Our starting design is an antibody Fv set against a DNA methyltransferase from the Terrabacteria group, possibly just one domain of it. Every structure and binding outcome here is computed, not measured.

The target sequence: MDRALAARMLEVVQDIPPGRVATYGDVAARAGSASPRFAGWVLAHLSDETTPWHRVIRADGRLVAALREEQSRRLRTEGVPVDDGRVDLAHYRLRE

The starting design: VH: QVQLQQSGADLVRPGASVKLSCTASGFTITRYALHWVKQRPEQGLEWIGRINLVEGSIKYAPKFQDKATLTADTSSNTAYLQLSSLTSEDTAVYYCGRQKLGVSWGQGTTLTVSS VL: DIVMTQSQKLMSTSVGDRVSITCKASQIVNLHLAWYQQKPGQSPKPLIYLASVRNTGVPDRFTGSGSGTDFTLTINNVQSDDLADYFCLQYVEGQLTFGAGTKLELK

Co-folded model of the target and the binder:
Amino acid sequence: MDRALAARMLEVVQDIPPGRVATYGDVAARAGSASPRFAGWVLAHLSDETTPWHRVIRADGRLVAALREEQSRRLRTEGVPVDDGRVDLAHYRLRE
Amino acid sequence: QVQLQQSGADLVRPGASVKLSCTASGFTITRYALHWVKQRPEQGLEWIGRINLVEGSIKYAPKFQDKATLTADTSSNTAYLQLSSLTSEDTAVYYCGRQKLGVSWGQGTTLTVSS
Amino acid sequence: DIVMTQSQKLMSTSVGDRVSITCKASQIVNLHLAWYQQKPGQSPKPLIYLASVRNTGVPDRFTGSGSGTDFTLTINNVQSDDLADYFCLQYVEGQLTFGAGTKLELK
């Protein structure tokens, strides 16, 4: 496993402010990787209690089904609306 | 520049309470967990607890459950450690630390409890 | 509770040597393991996080390794500025526990 890349991905996620979201592809790209799948793996296996994993969503704006209720709760607390398991990426996606 | 600026050295009497401060610059404390630790030369580093402002929870080490109270003031970007019923065993250096992957520490506050 | 054990309390070395400081966890800590350097009167300085990733500004002669419960901080080409106390720290699940420290001193 590429620990340096995993650390960069975790740093990207830690820097997503409340009220904003990023896609798995955004996390990968900002860390210098073409692998959204590895970003998903990193969040699933290497997050700690302070990692704002809930701010990372799919490219189509959908939440992960297994996490949908908890992720929705955290996003709504931060002022990000979640409608039918979807976030409006045009409005809430992390900008460059 | 990211910094944790801790309050200055304090000298207090046994039985009193003290409130130590830790002010963040370069980041917003509501985005992280902040830890407090106690260090005495022969005892090493001891975890007191942490306040997790991302999820709004506080956790204490059992040893400090009745000694320490962690609070924060988001408007001043400052975390606090209150220590009650002070004794000579509370004489130590206290560090606050921001958890971002690992933990980075402030400069420490020396507390001396003396009759 | 996860206990972190540093069995070496004191290590004597010479400038230019390679030293290895060990840390053992009582339970698996995954990759949530960090190393710190501390000099008298100073706060702990972060060296390594995620068991092997160097913090910014840390020279590449400091390396972290290990898996499961056994972790090592290796210092290659020891310099006089490296004489300090070294602690491991686990940060699994919102609590911290520390090794008791290893003091590195010059022969």

Numbering runs sequentially along each chain. Antibody residues are marked heavy or light; all others belong to the target.

The light chain lies against the target's first helix, at Arg3, Ala7, Leu10 and Glu11, and reaches across to His45 and Leu46. Heavy CDR3 meets that same helix, heavy CDR1 covers Pro17 and Pro18, and heavy CDR2 faces the loop around Glu49. This design is our first lead.

## Variant 1

We begin with heavy p.Arg50His and light p.Val53Tyr. The arginine forms a salt bridge with Glu49, and the valine rests on Arg3 and Ala7.

After these swaps, the binder is predicted to hold the target far more loosely than the current lead does. No reliable pose emerges, so we can only infer a cause: histidine, shorter and mostly neutral, may lose the salt bridge, and tyrosine may crowd the helix.

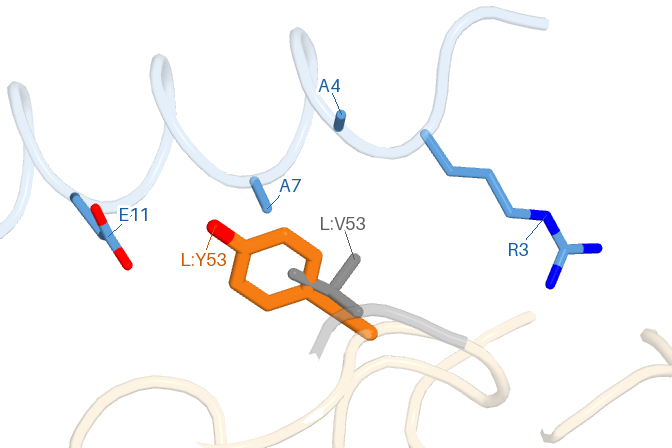
Light p.Val53Tyr near target Arg3, Ala4, Ala7 and Glu11, with the old side chain gray, the new one orange and target residues blue. Only one of the repeated predictions is pictured each time, with dashes for its possible hydrogen bonds; the text counts only contacts that most of the models share.

## Variant 2

Next come heavy p.Leu101Tyr and light p.His32Tyr. The leucine sits against Leu10 and Glu11, while the histidine hydrogen-bonds to the backbone of Leu46.

This variant is predicted to fall far short of the current lead, and its placement is uncertain. Either tyrosine could be too large for its site.

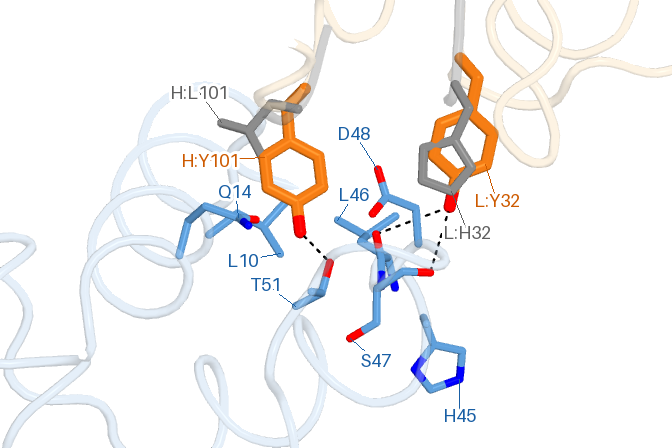
Heavy p.Leu101Tyr and light p.His32Tyr with target Leu10, Gln14 and His45 through Asp48.

## Variant 3

Now take light p.Asn30Gly, p.His32Asn and p.Leu33Val. The asparagine and histidine bond to the backbones of His45 and Leu46, respectively; the leucine has no regular contact.

The computed verdict is reduced binding. Light Gly30 and light Val33 stay clear of the target, and light Asn32 only grazes Leu46 and Ser47. Losing the backbone hydrogen bonds is the likely cost.

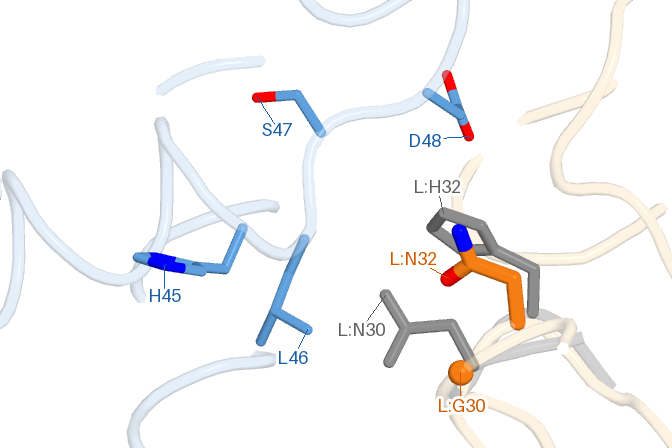
Light p.His32Asn and p.Asn30Gly beside target His45, Leu46, Ser47 and Asp48.

## Variant 4

Here we combine heavy p.Arg31Gly with light p.Tyr91Pro and p.Gly94Tyr. The arginine bonds to the Asp15 backbone and covers Pro17 and Pro18. The light residues just brush Asp48 and Glu49, respectively.

The binder is expected to hold on about as tightly as the current lead, which we keep. Heavy Gly31 only skims Gln14, light Pro91 loses touch, and light Tyr94 stays marginal. Light His32 trades its hydrogen bond for packing on Leu46. The contacts don't explain why these losses cost so little.

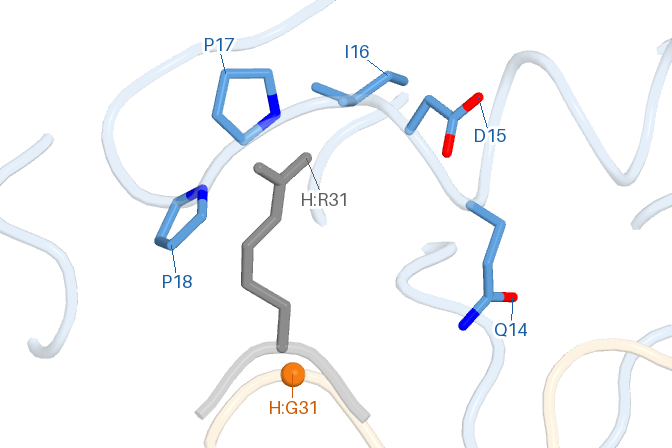
Heavy p.Arg31Gly beside target Gln14 through Pro18.

## Variant 5

The swaps are heavy p.Tyr32Trp and light p.Leu50Ala. The tyrosine lightly touches Gln14 and Asp15, and the leucine lies on Ala7 and Leu10.

In the prediction, this variant underperforms the current lead. The tryptophan settles on Gln14, but neighbouring heavy Arg31 loses Asp15 and both prolines, and light Ala50 no longer reaches the helix. The larger ring may displace its loop while alanine leaves a hydrophobic patch uncovered.

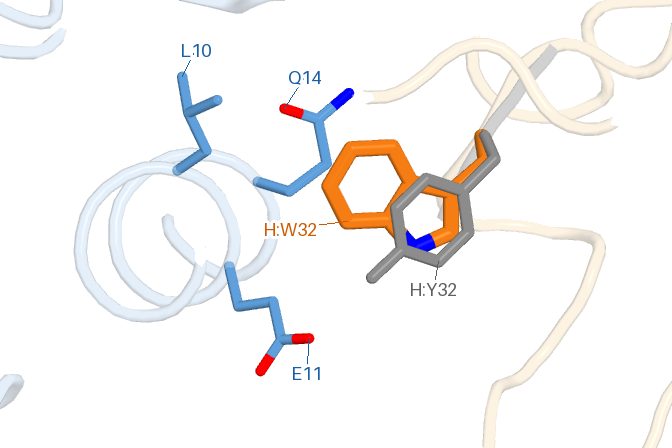
Heavy p.Tyr32Trp near target Leu10, Glu11 and Gln14, with the old binder overlaid on the new pose.

## Variant 6

Consider heavy p.Arg31Gln with light p.Asn55His. The arginine, again, meets the Asp15 backbone and the prolines; the asparagine makes no lasting contact.

The predicted verdict is improved binding, and this becomes the current lead. Heavy Gln31 keeps those contacts and adds a hydrogen bond from its own backbone to Gln14, while heavy Tyr32 now bonds to Asp15. Light His55 stays off the target. A better-seated heavy CDR1 is plausible, though neither swap is tested alone.

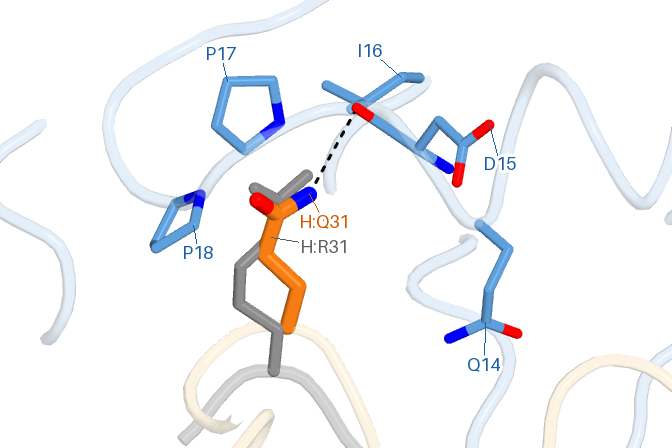
Heavy p.Arg31Gln beside target Gln14 through Pro18.

## Variant 7

We turn to heavy p.Asn52Ser and p.Leu101Val. The asparagine bonds to the Glu49 backbone, and the leucine now spans Ala7, Leu10 and Glu11.

After both swaps, the modelled hold is tighter than the current lead's, so we carry them forward. Heavy Val101 retains Leu10 and Glu11, whereas heavy Ser52 gives up the hydrogen bond and hardly reaches Thr50. Compact valine may fit the helix more comfortably, but the contacts show no clear reason for the gain.

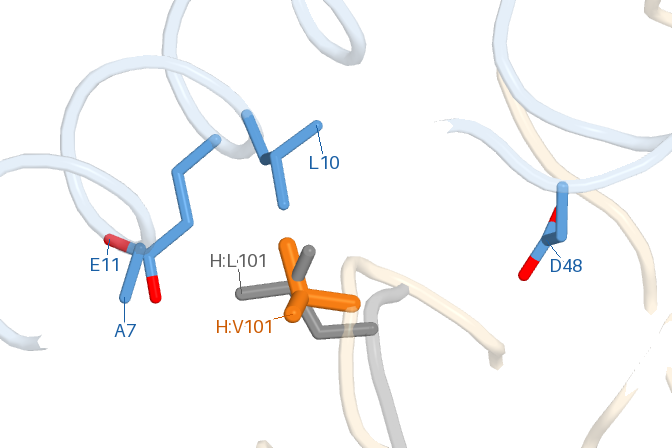
Heavy p.Leu101Val with target Ala7, Leu10, Glu11 and Asp48.

## Variant 8

This variant carries heavy p.Arg50Val with light p.Asn30His and p.Glu93Pro. The arginine pairs with Glu49 and leans on Thr50, the asparagine now only brushes His45, and the glutamate sits near the like-charged Glu49.

It is predicted to underperform the current lead by a wide margin. Light Pro93 removes that repulsion and nestles against Asp48 and Glu49, but heavy Val50 and light His30 make no stable contact. As in variant 1, the acidic loop probably misses its arginine partner.

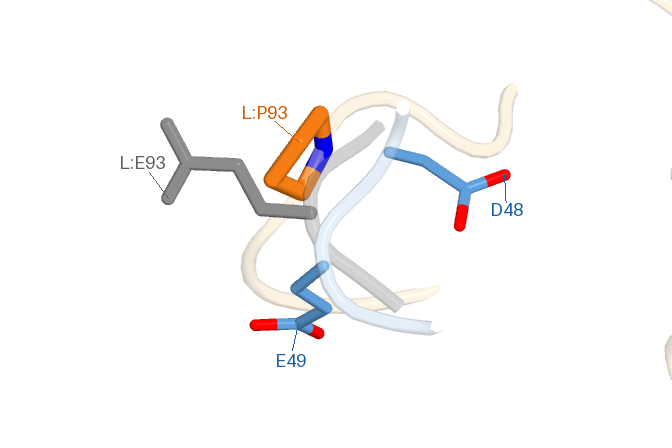
Light p.Glu93Pro beside target Asp48 and Glu49.

## Variant 9

Next are heavy p.Val54Leu and p.Lys100His. The valine rests on Pro52, its backbone bonding to Arg55. The lysine lies along Glu11 and Gln14 and forms a salt bridge with Asp15.

The computed verdict is weaker binding. Heavy Leu54 moves over to Pro18 and Glu78. Heavy His100 packs against Glu11, Gln14 and Asp15, with a hydrogen bond replacing the salt bridge. The histidine stays well engaged, so the displaced leucine is the likelier cause.

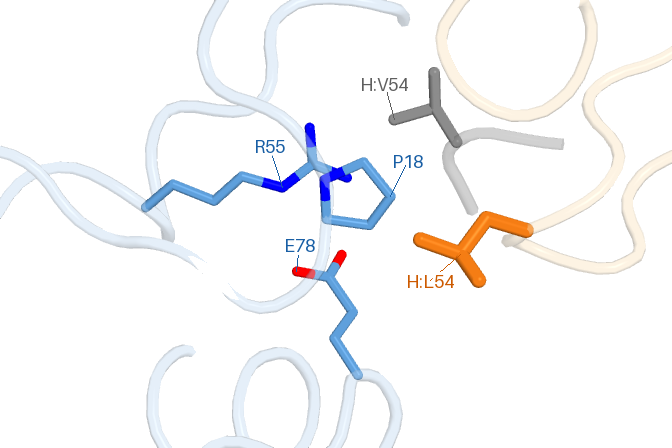
Heavy p.Val54Leu near target Pro18, Arg55 and Glu78, with the old binder overlaid on the new pose.

## Variant 10

Now heavy p.Val54Leu comes with heavy p.Tyr32Asn. The valine meets Pro52 and Arg55, while the tyrosine lies on Gln14 and bonds to Asp15.

The binder is predicted to hold on far more loosely than the current lead. Heavy Leu54 this time contacts Thr50 and Pro52. Heavy Asn32 bonds to Gln14 but loses Asp15, and heavy Gln31 lets go of Gln14 and Pro17. Asparagine seems too short to replace the ring, and leucine may again fit poorly.

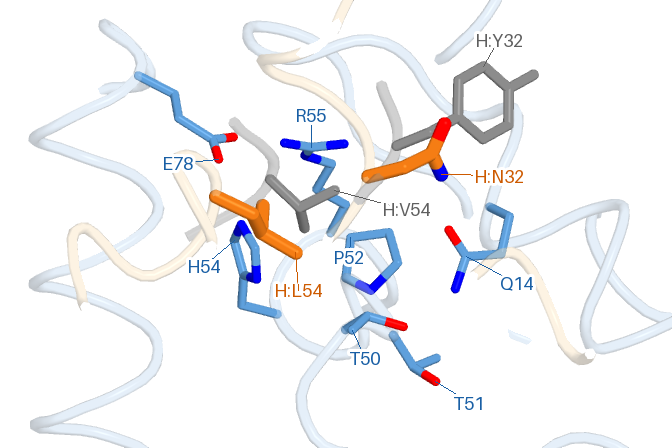
Heavy p.Val54Leu and p.Tyr32Asn with target Gln14, Thr50, Pro52, Arg55 and Glu78.

## Variant 11

Here we have heavy p.Ser52Asn, p.Leu53Gly and p.Lys100His. The serine grazes Thr50, the leucine has no persistent contact, and the lysine runs past Glu11 and Gln14 to pair with Asp15.

This variant is predicted to far outperform the current lead, and takes its place. Heavy Asn52 restores the bond to the Glu49 backbone, and heavy His100 again packs along the helix and bonds to Asp15. Heavy Gln99 gains a bond to Thr50 and heavy Glu55 reaches Arg74, although heavy Gln31 loses its hydrogen bonds.

Heavy Gly53 touches nothing, but its flexibility may let the loop settle. Since the histidine also appears in variant 9 and serine accompanies the gain in variant 7, the credit belongs to the combination.

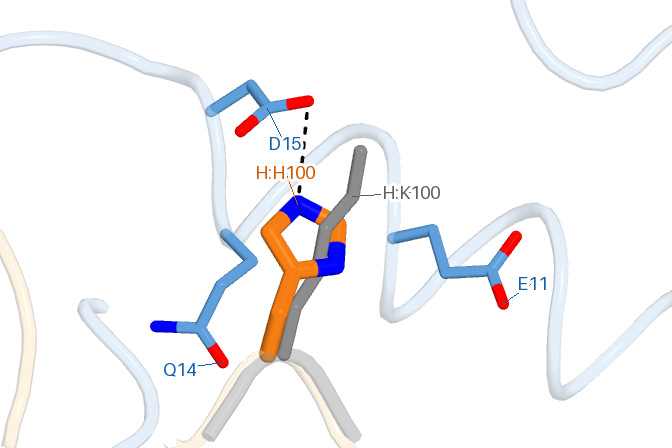
Heavy p.Lys100His against target Glu11, Gln14 and Asp15.

## Variant 12

We pair heavy p.Gln31Ile with light p.Val53Tyr. The glutamine now rests on Pro18, and the valine on Arg3 and Ala7.

The predicted verdict is greatly reduced binding. Heavy Ile31 contacts Asp15 and Pro17, and light Tyr53 contacts Ala4 and Ala7. Further off, heavy Asn52 loses its bond and heavy Val54 leaves Thr50 and Pro52. The bulky tyrosine, shared with variant 1, may tilt the binder, though isoleucine could contribute.

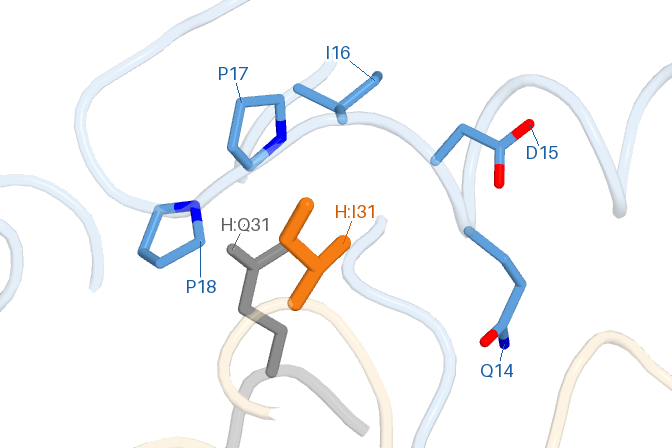
Heavy p.Gln31Ile beside target Gln14 through Pro18.

## Variant 13

The swaps are light p.Tyr49Lys, p.Leu50Val and p.Gly94His. The tyrosine covers Ala7 and bonds to Glu11, the leucine covers Ala7 and Leu10, and the glycine skims Glu49.

The modelled hold is about as tight as that of the current lead, which stays. Light Lys49 forms a salt bridge with Glu11, light Val50 keeps only Ala7, and light His94 remains peripheral. The new charge pair may offset the lost packing.

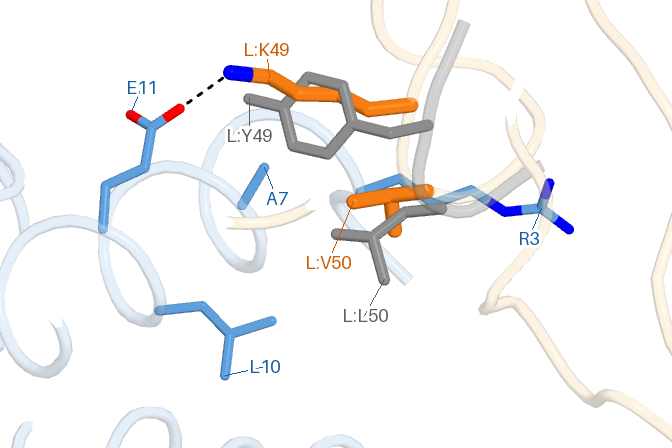
Light p.Leu50Val and p.Tyr49Lys against target Arg3, Ala7, Leu10 and Glu11.

## Variant 14

Take heavy p.Ala33Ser and p.Val54Ala with light p.Tyr91Phe. The alanine meets Thr50, the valine Thr50 and Pro52, and the tyrosine just reaches Asp48.

This variant is expected to underperform the current lead. The serine and phenylalanine keep their predecessors' contacts, but heavy Ala54 shifts to Pro18, and heavy Asn52 and heavy Glu55 lose Glu49's backbone and Arg74, respectively. Together with the leucine variants, this suggests valine is the size that seats this loop.

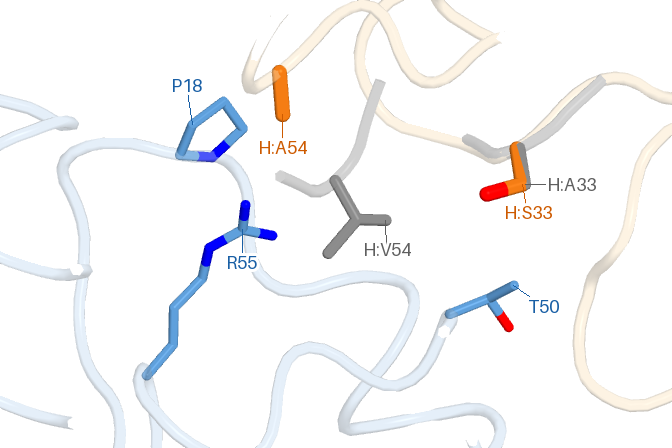
Heavy p.Val54Ala near target Pro18, Thr50 and Arg55, with the old binder overlaid on the new pose.

## Variant 15

Now come heavy p.His100Tyr and light p.Leu50His. The histidine lines Glu11, Gln14 and Asp15, bonding to the last; the leucine lies over Ala7 and Leu10.

The computed verdict is much weaker binding, with no trustworthy pose. Tyrosine may overfill its site, and a polar histidine may suit the hydrophobic patch poorly.

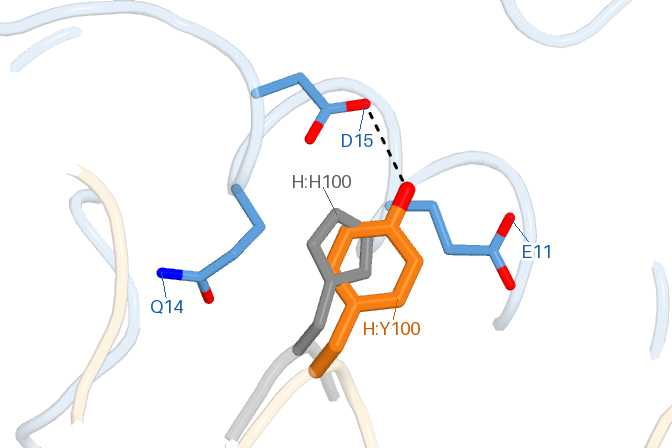
Heavy p.His100Tyr near target Glu11, Gln14 and Asp15.

## Variant 16

We try light p.Asn30Leu and p.His32Leu. The asparagine grazes His45, while the histidine bonds to the Leu46 backbone and packs against Leu46 and Asp48.

After these swaps, the predicted hold is far looser than the current lead's. Light Leu30 is out of contact, and light Leu32 scarcely meets Leu46. A leucine side chain cannot hydrogen-bond, and it doesn't reproduce the ring's packing either, which probably explains the drop.

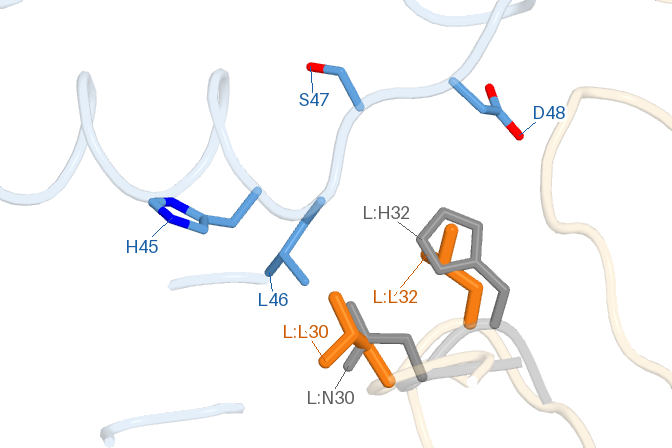
Light p.His32Leu and p.Asn30Leu beside target His45 through Asp48.

## Variant 17

This variant has heavy p.His100Asp and light p.Gly94His. The histidine sits among Glu11, Gln14 and Asp15, and the glycine brushes Glu49.

It is predicted to fall far below the current lead, and cannot be placed with confidence. The light swap is tolerated in variant 13, so suspicion falls on the aspartate, whose negative charge would face both Glu11 and Asp15.

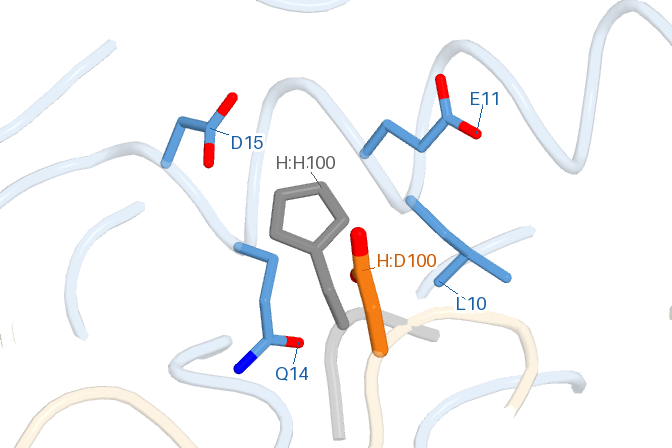
Heavy p.His100Asp near target Leu10, Glu11, Gln14 and Asp15.

## What this target wants

The best design overall is variant 11, with a confidently modelled interface and predicted binding far better than the start. It carries heavy p.Arg31Gln, p.Leu53Gly, p.Lys100His and p.Leu101Val, plus light p.Asn55His.

Its sequence: VH: QVQLQQSGADLVRPGASVKLSCTASGFTITQYALHWVKQRPEQGLEWIGRINGVEGSIKYAPKFQDKATLTADTSSNTAYLQLSSLTSEDTAVYYCGRQHVGVSWGQGTTLTVSS VL: DIVMTQSQKLMSTSVGDRVSITCKASQIVNLHLAWYQQKPGQSPKPLIYLASVRHTGVPDRFTGSGSGTDFTLTINNVQSDDLADYFCLQYVEGQLTFGAGTKLELK

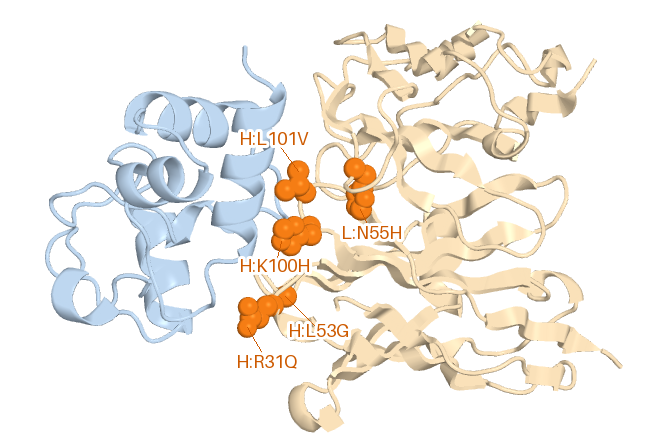
The final complex, with the target pale blue, the binder pale orange and side chains that differ from the start as orange spheres.

Because the swaps come in groups, these preferences are inferences. The predictions favor positive or hydrogen-bonding partners for the target's acids: heavy Arg50 and heavy Lys59 at Glu49, heavy Gln99 at Asp48, heavy His100 and heavy Tyr32 at Asp15, and tyrosine or lysine at light 49 facing Glu11. They also favor light His32 against Leu46 and, in the final setting, heavy Asn52 bonding to the Glu49 backbone beside a flexible heavy Gly53.

For packing, they favor modest aliphatic side chains: valine at heavy 101 and light 53, and leucine or valine at light 50, all along the first helix, with valine at heavy 54 over Thr50 and Pro52. Heavy 31 does well with glutamine, while light 94 appears permissive.

They argue against a negative charge at heavy 100, tyrosine at heavy 100, heavy 101 or light 53, resizing heavy Tyr32 or heavy Val54, and giving up heavy Arg50 or light His32.